Side-chain swaps in a nanobody modelled against a Nocardia DUF4926 protein

A lone tryptophan, set in a loop between a histidine pair and a proline, distinguishes this site on a DUF4926 domain-containing protein from Nocardia. All structures and binding outcomes here were predicted by a computational model, not measured in an experiment.

Target sequence: MFHEFDSVRLKRELSADTHHSWPGIPTQHLPRGARGTVVMVYHDGDTTAYEVEFVSEDGATEALLTLTQDDLETD

Starting nanobody: QVQLQESGGGLVQAGGSLRLSCVASGRISSLDLMVWFRQAPGKERKFVAAIRGGRIRYAESVKGRFTISRDNAKNTVHLQMNSLKPEDTAVYYCHSYNFLLREDYWGKGTQVTVSS

A model of the two together, with the target as the first chain:
């Protein structure tokens, strides 16, 4: 279970052609272990999803993805 | 299987308003990404507005003029379009991305025509 502002890592790489990103937010390829920050938690019934922001070394947003706990691990 | 049906399009004078509705035949979850796109003749389909849960994004060209909203009890998404301009003329499509199934659904579109 993750909370807003938690630091997390990807369990597996994600392709730039993923449909996880919001329209108008570019998604770059992200390697396994890429670090991100949980910026929102969504709940619907028993399902929980996380919006995770991944930033580059210069602070630019590289991706803004909606992921599940199965996609993430503790950083 | 979700089917989407848009309504509310039409002919309107510049400066006017229209309210589009998109009704889904099945349940829409707050986890689903609901998007309005538009396509002008001879151009590619472009993003207009999107909503998931309580989070909303707009294309820069419509910020401050258009408002997306969701009524989950009625499985409906709305697009309130104010201060319409001739460049807003397009077929407007409702799109649903079902988060759990990883499936896209598209409506058939509704024509919006803004005269000068």

Residues are numbered sequentially along each chain, without an antibody scheme. All swaps were in the nanobody, and each mutant was made from and compared with the template, the best design so far. The starting template had no reliable pose on the target.

S30D+G53L+I56L+F99P, spread over all three CDRs, was disfavored by the calculation. Neither template nor mutant docked convincingly, so contacts could not explain the difference.

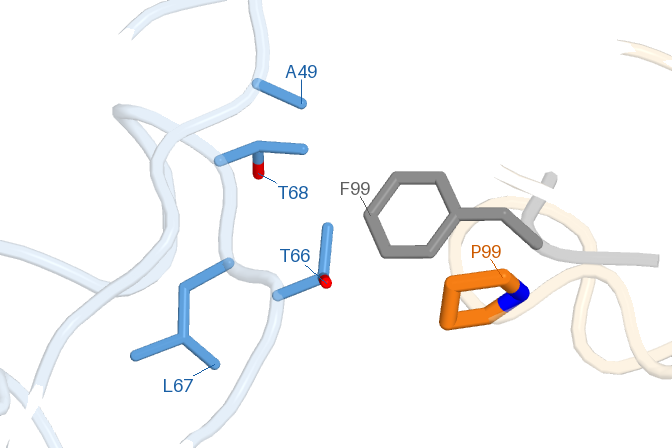
F99P near target A49, T66, L67 and T68, with the old side chain gray, the new one orange and target residues blue. The close-ups each come from a single predicted structure, whose polar contacts are dashed; the text goes by what most predictions agree on, which may be fewer bonds.

S30G+R52I+Y97H+L100F was predicted to weaken binding. It removed a CDR2 charge and changed the aromatic rings of CDR3, but again gave no pose firm enough to interpret.

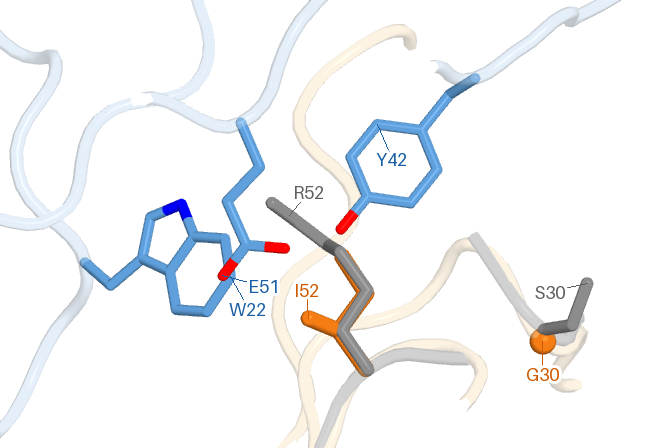
R52I and S30G near target W22, Y42 and E51, with the old binder laid onto the new pose.

The calculation also disfavored A50I+F99L. With branched aliphatic side chains at these CDR2 and CDR3 positions, the nanobody's placement remained uncertain.

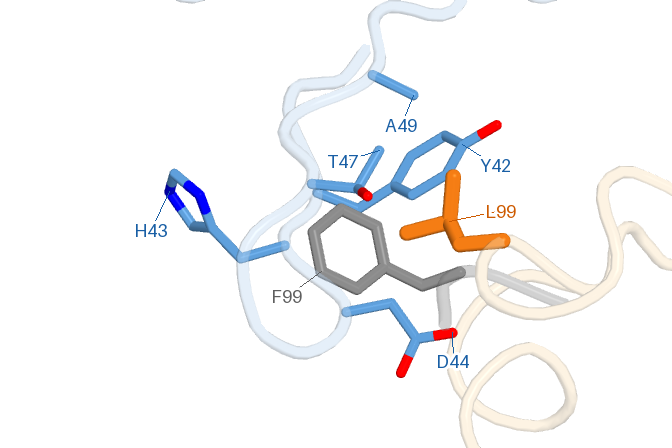
F99L near target Y42, H43, D44, T47 and A49, with the old binder laid onto the new pose.

L33F+F99P was predicted to strengthen binding greatly and became the template. A defined pose emerged, with F33 in CDR1 against target W22 and P23, and P99 in CDR3 against target H20 and T66. An aromatic ring suits the flat faces of tryptophan and proline, while P99 may have stiffened CDR3. Proline had not sufficed in the earlier combination, and neither swap was tested alone.

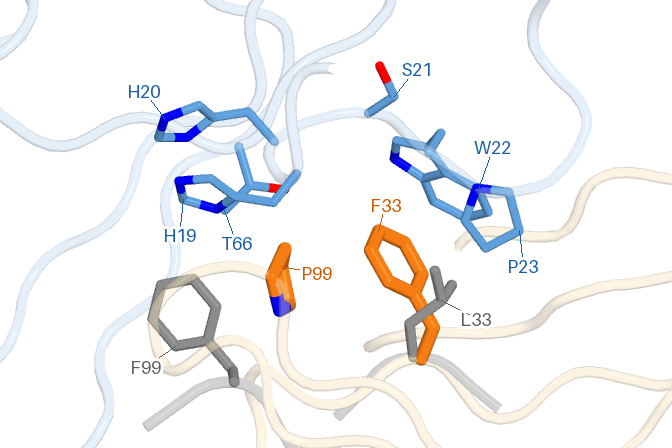
F99P and L33F near target H19 to P23 and T66, with the old binder laid onto the new pose.

S30I+L31H+G53R+I56T was strongly disfavored by the calculation, and the pose became unreliable. In the template, S30 hydrogen-bonded to the backbone of target H43 and L31 lay on target Y42, D44 and A49, whereas G53 and I56 only grazed the target. Polar histidine or bulky arginine may have fitted poorly, but the swaps could not be separated.

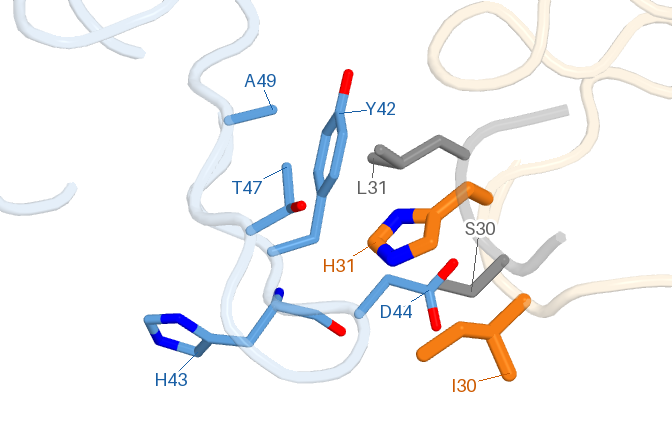
L31H and S30I near target Y42, H43, D44, T47 and A49.

For S29K+Y97I, the model predicted much weaker binding. K29 still touched target D44 but lacked serine's hydrogen bond to it. Isoleucine, having no hydroxyl, could not keep the bond from Y97 to the backbone of target H19, and only brushed target P23. The pose shifted and P99 left target H20, suggesting that these polar contacts had helped position the nanobody.

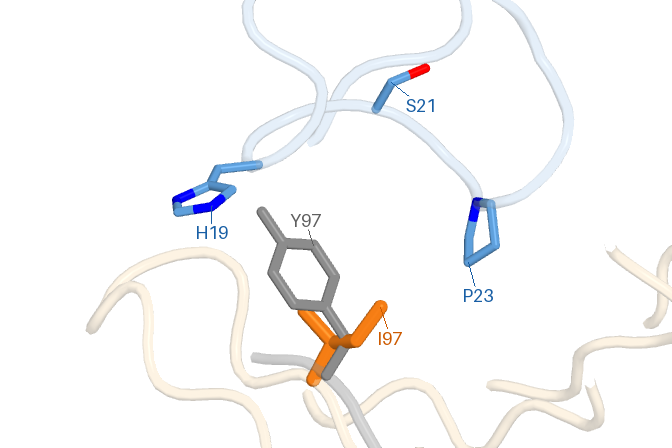
Y97I near target H19, S21 and P23.

I56T+P99F was heavily disfavored by the calculation. Position 56 stayed in marginal contact with target W22. Unlike proline, F99 missed target H20, resting instead on target T66 and T68. Nanobody L100 lost those same threonines and moved to target T47, while nanobody L31 traded target A49 for T47. The larger ring had probably displaced its neighbor.

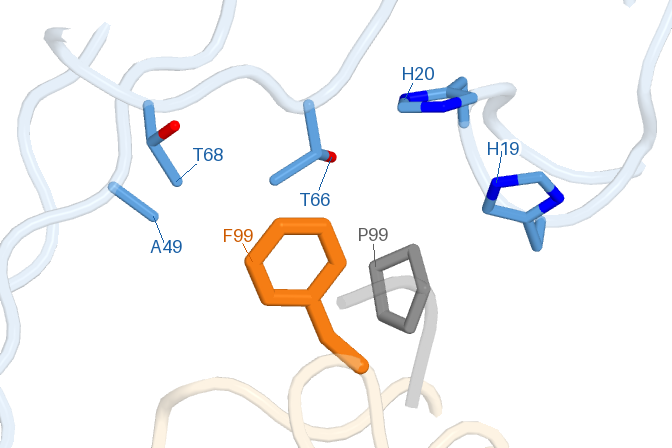
P99F near target H19, H20, A49, T66 and T68.

S30T+R52L was predicted to weaken binding sharply and left no dependable pose. R52 in CDR2 had formed a salt bridge with target E51, hydrogen-bonded to target T66 and lain against target Y42. Leucine can make neither polar interaction, a likelier cause than the conservative change at position 30.

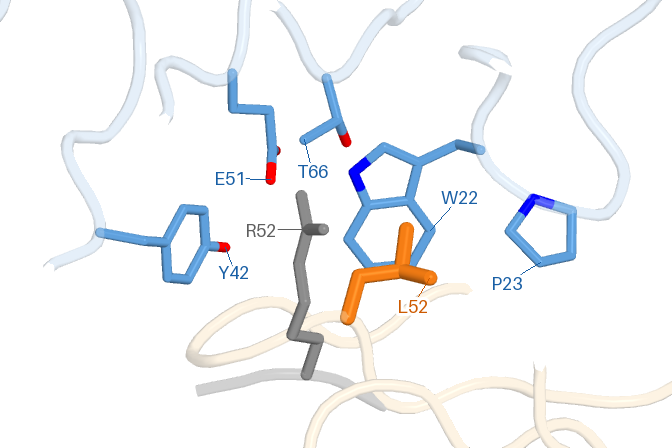
R52L near target W22, P23, Y42, E51 and T66, with the mutant laid onto the earlier pose.

The calculation strongly disfavored L31I+A50R, which also lost the pose. L31I changed only the branching of a hydrophobic side chain. A50, however, had sat directly against target W22 and P23, where a long, charged arginine would probably find little room.

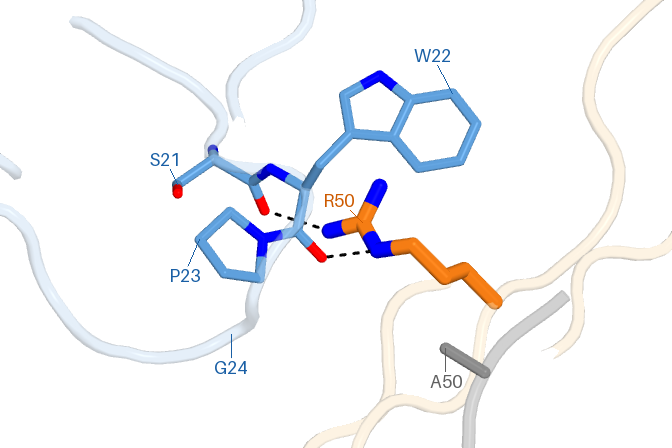
A50R near target S21, W22, P23 and G24.

L31I+I56T was favored by the calculation and was carried forward as the template. I31 kept leucine's contacts with target D44 and A49 but exchanged target Y42 for T47. T56 remained at the fringe of target W22, and P99 no longer packed against target H20. These small rearrangements did not clearly explain the gain. Both swaps were evidently tolerated, however, which pointed to A50R and P99F as the liabilities in the earlier pairs.

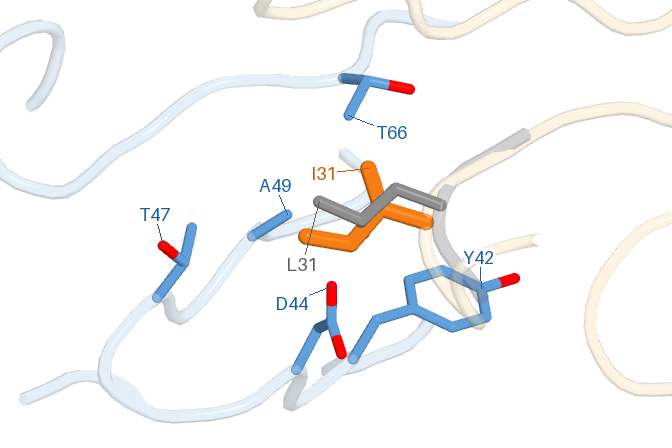
L31I near target Y42, D44, T47, A49 and T66.

Binding was predicted to weaken greatly with R52V+R57M, and no trustworthy pose remained. Valine removed the salt bridge to target E51 and hydrogen bonds to target Y42 and T66, while methionine replaced an arginine lying on target W22 and I25. The result echoed R52L, although both came with a second swap.

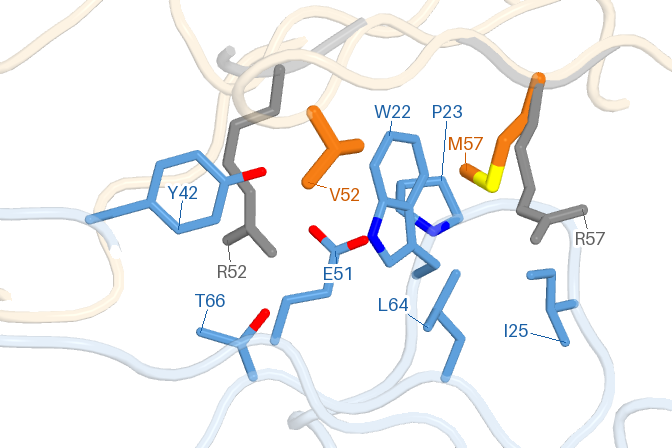
R52V and R57M near target W22, Y42, E51, T66 and I25, with the mutant laid onto the earlier pose.

F33L+P99F, which restored two starting residues, was strongly disfavored by the calculation. L33 reached target W22 but no longer P23. F99 spread over target A49 and T66 to T68, but lacked the backbone hydrogen bond that P99 made to target H19. Nanobody F47 also left target G24. Extra packing on the strands apparently could not replace a close fit to the loop.

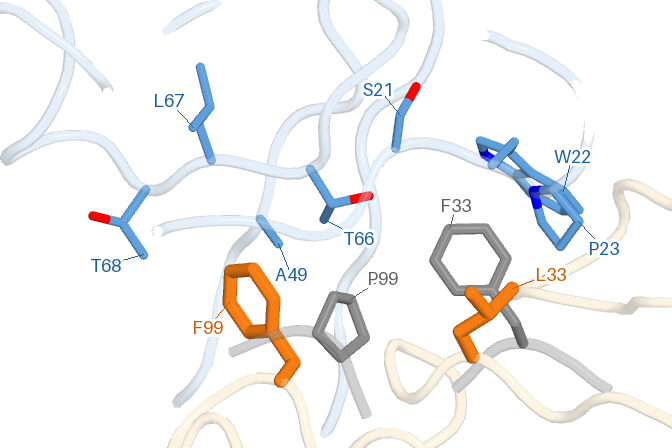
P99F and F33L near target W22, P23, A49 and T66 to T68.

I31L+F33Y+Y97W+P99F was predicted to weaken binding severely, leaving the placement uncertain. It enlarged the side chains at positions 33, 97 and 99, all of which had met the target loop. Crowding was plausible, as was loss of the Y97 hydroxyl's bond to target H19.

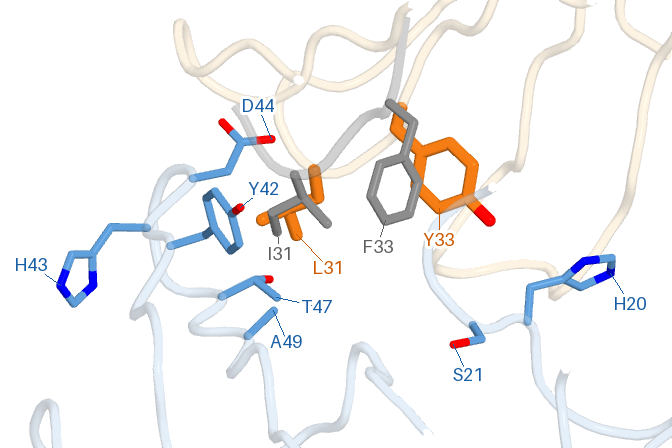
I31L and F33Y near target H20, S21, Y42 to D44, T47 and A49.

The calculation disfavored I51W+R102Y. I51 had only skimmed target W22, and the tryptophan replacing it made no lasting target contact. Y102 kept arginine's contact with target H19 and added a hydrogen bond to target H20. The contacts thus did not explain the decline, though W51 may have disturbed the nanobody's own packing.

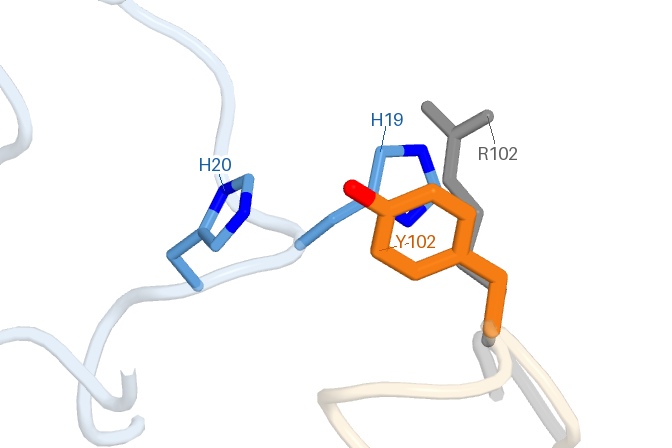
R102Y near target H19 and H20.

T56N+R57S was predicted to weaken binding greatly, and the nanobody no longer docked reliably. T56 had been peripheral, but R57 had covered target W22 and I25, which serine was probably too short to do.

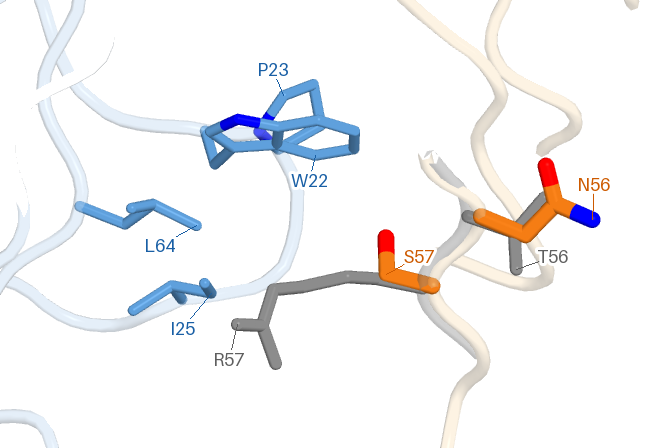
R57S and T56N near target W22, P23, I25 and L64, with the mutant laid onto the earlier pose.

S30N+P99T was strongly disfavored by the calculation and yielded no firm pose. It replaced the serine bonded to the backbone of target H43 and the proline that bridged target H19 and T66. Threonine lacks proline's constraining ring, so CDR3 may have loosened.

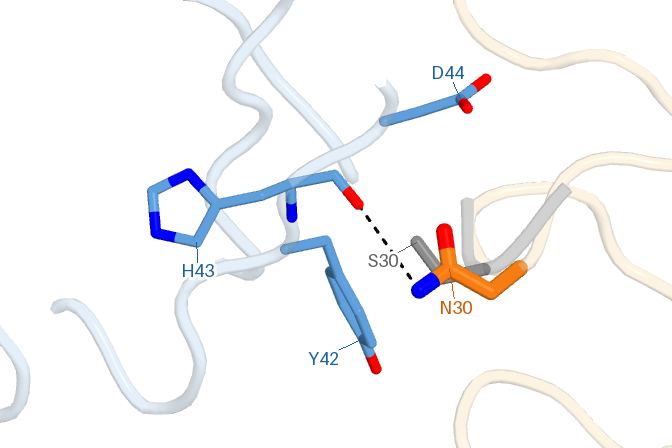
S30N near target Y42, H43 and D44.

S30I+R57N+L100I+R102D was predicted to strengthen binding and became the template. I30 gave up the hydrogen bond to target H43 and lay on target Y42, showing that serine was dispensable here. N57 retained contact with target W22 and I25, and its amide added hydrogen bonds to the backbone of target P23 and G24. I100 extended leucine's footprint on target T66 and T68 to A49 and L67, while D102, like arginine, touched target H19. Nanobody R55 gained target L64, and R52 lost its bond to target Y42. No single swap could be credited.

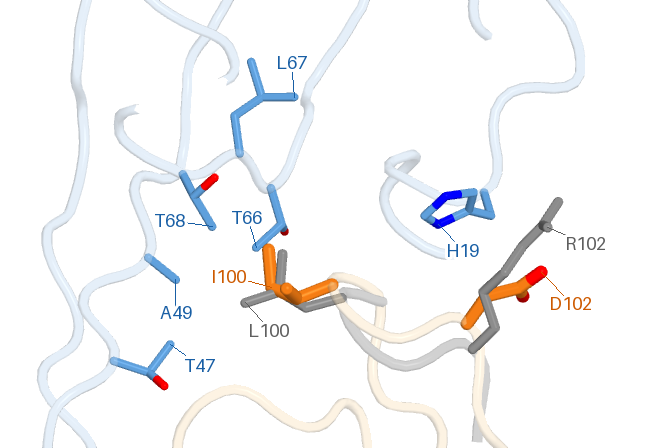
L100I and R102D near target H19, T47, A49 and T66 to T68.

F33W+R55Y was disfavored by the calculation. W33 added target H20 and S21 to the contacts of phenylalanine, but Y55 lost arginine's salt bridge to target E51 and its contact with target L64, and only grazed W22. Nanobody N57 and Y97 also lost their bonds to the backbone of target G24 and H19, respectively. Broader aromatic contact apparently did not repay these polar losses.

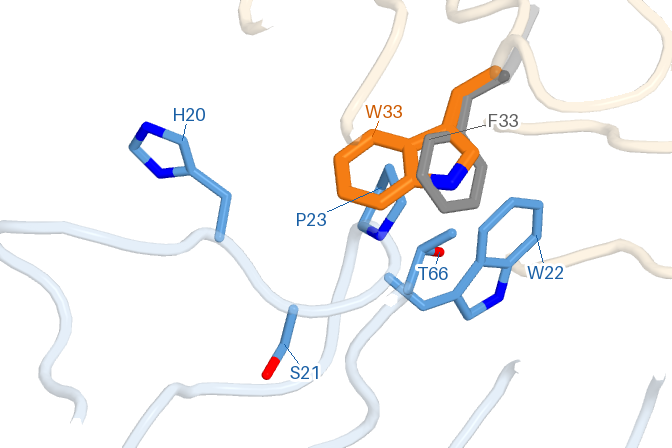
F33W near target H20 to P23 and T66.

The best design overall carried S30I+L31I+L33F+I56T+R57N+F99P+L100I+R102D. It had a confidently modelled interface and was predicted to bind far more strongly than the start.

Final nanobody: QVQLQESGGGLVQAGGSLRLSCVASGRISIIDFMVWFRQAPGKERKFVAAIRGGRTNYAESVKGRFTISRDNAKNTVHLQMNSLKPEDTAVYYCHSYNPILDEDYWGKGTQVTVSS

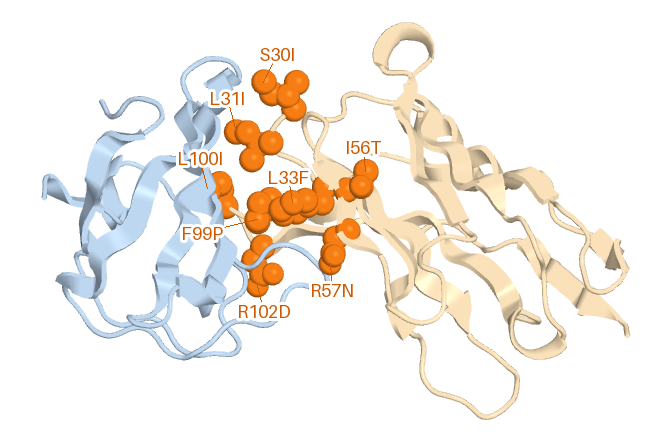
The final complex, with the target pale blue, the binder pale orange and side chains differing from the start as orange spheres.

The predictions favored a binder that surrounds target W22 and P23 with phenylalanine at 33 and a small alanine at 50, supported by V35 and framework F47. Along the backbone of that target loop, they favored hydrogen bonds from binder N57, Y97 and P99. On the target strands, they favored binder arginines at 52 and 55 facing E51, and binder isoleucines at 30, 31 and 100 covering Y42, T47, A49 and T66 to T68. Binder R27 and S29 supplied polar partners for target D44. Changes to avoid, all judged in combination with other swaps, were replacing proline at binder position 99, removing the charge at 52 or 55, losing the hydroxyl at 97, and adding bulk at 33 or 50.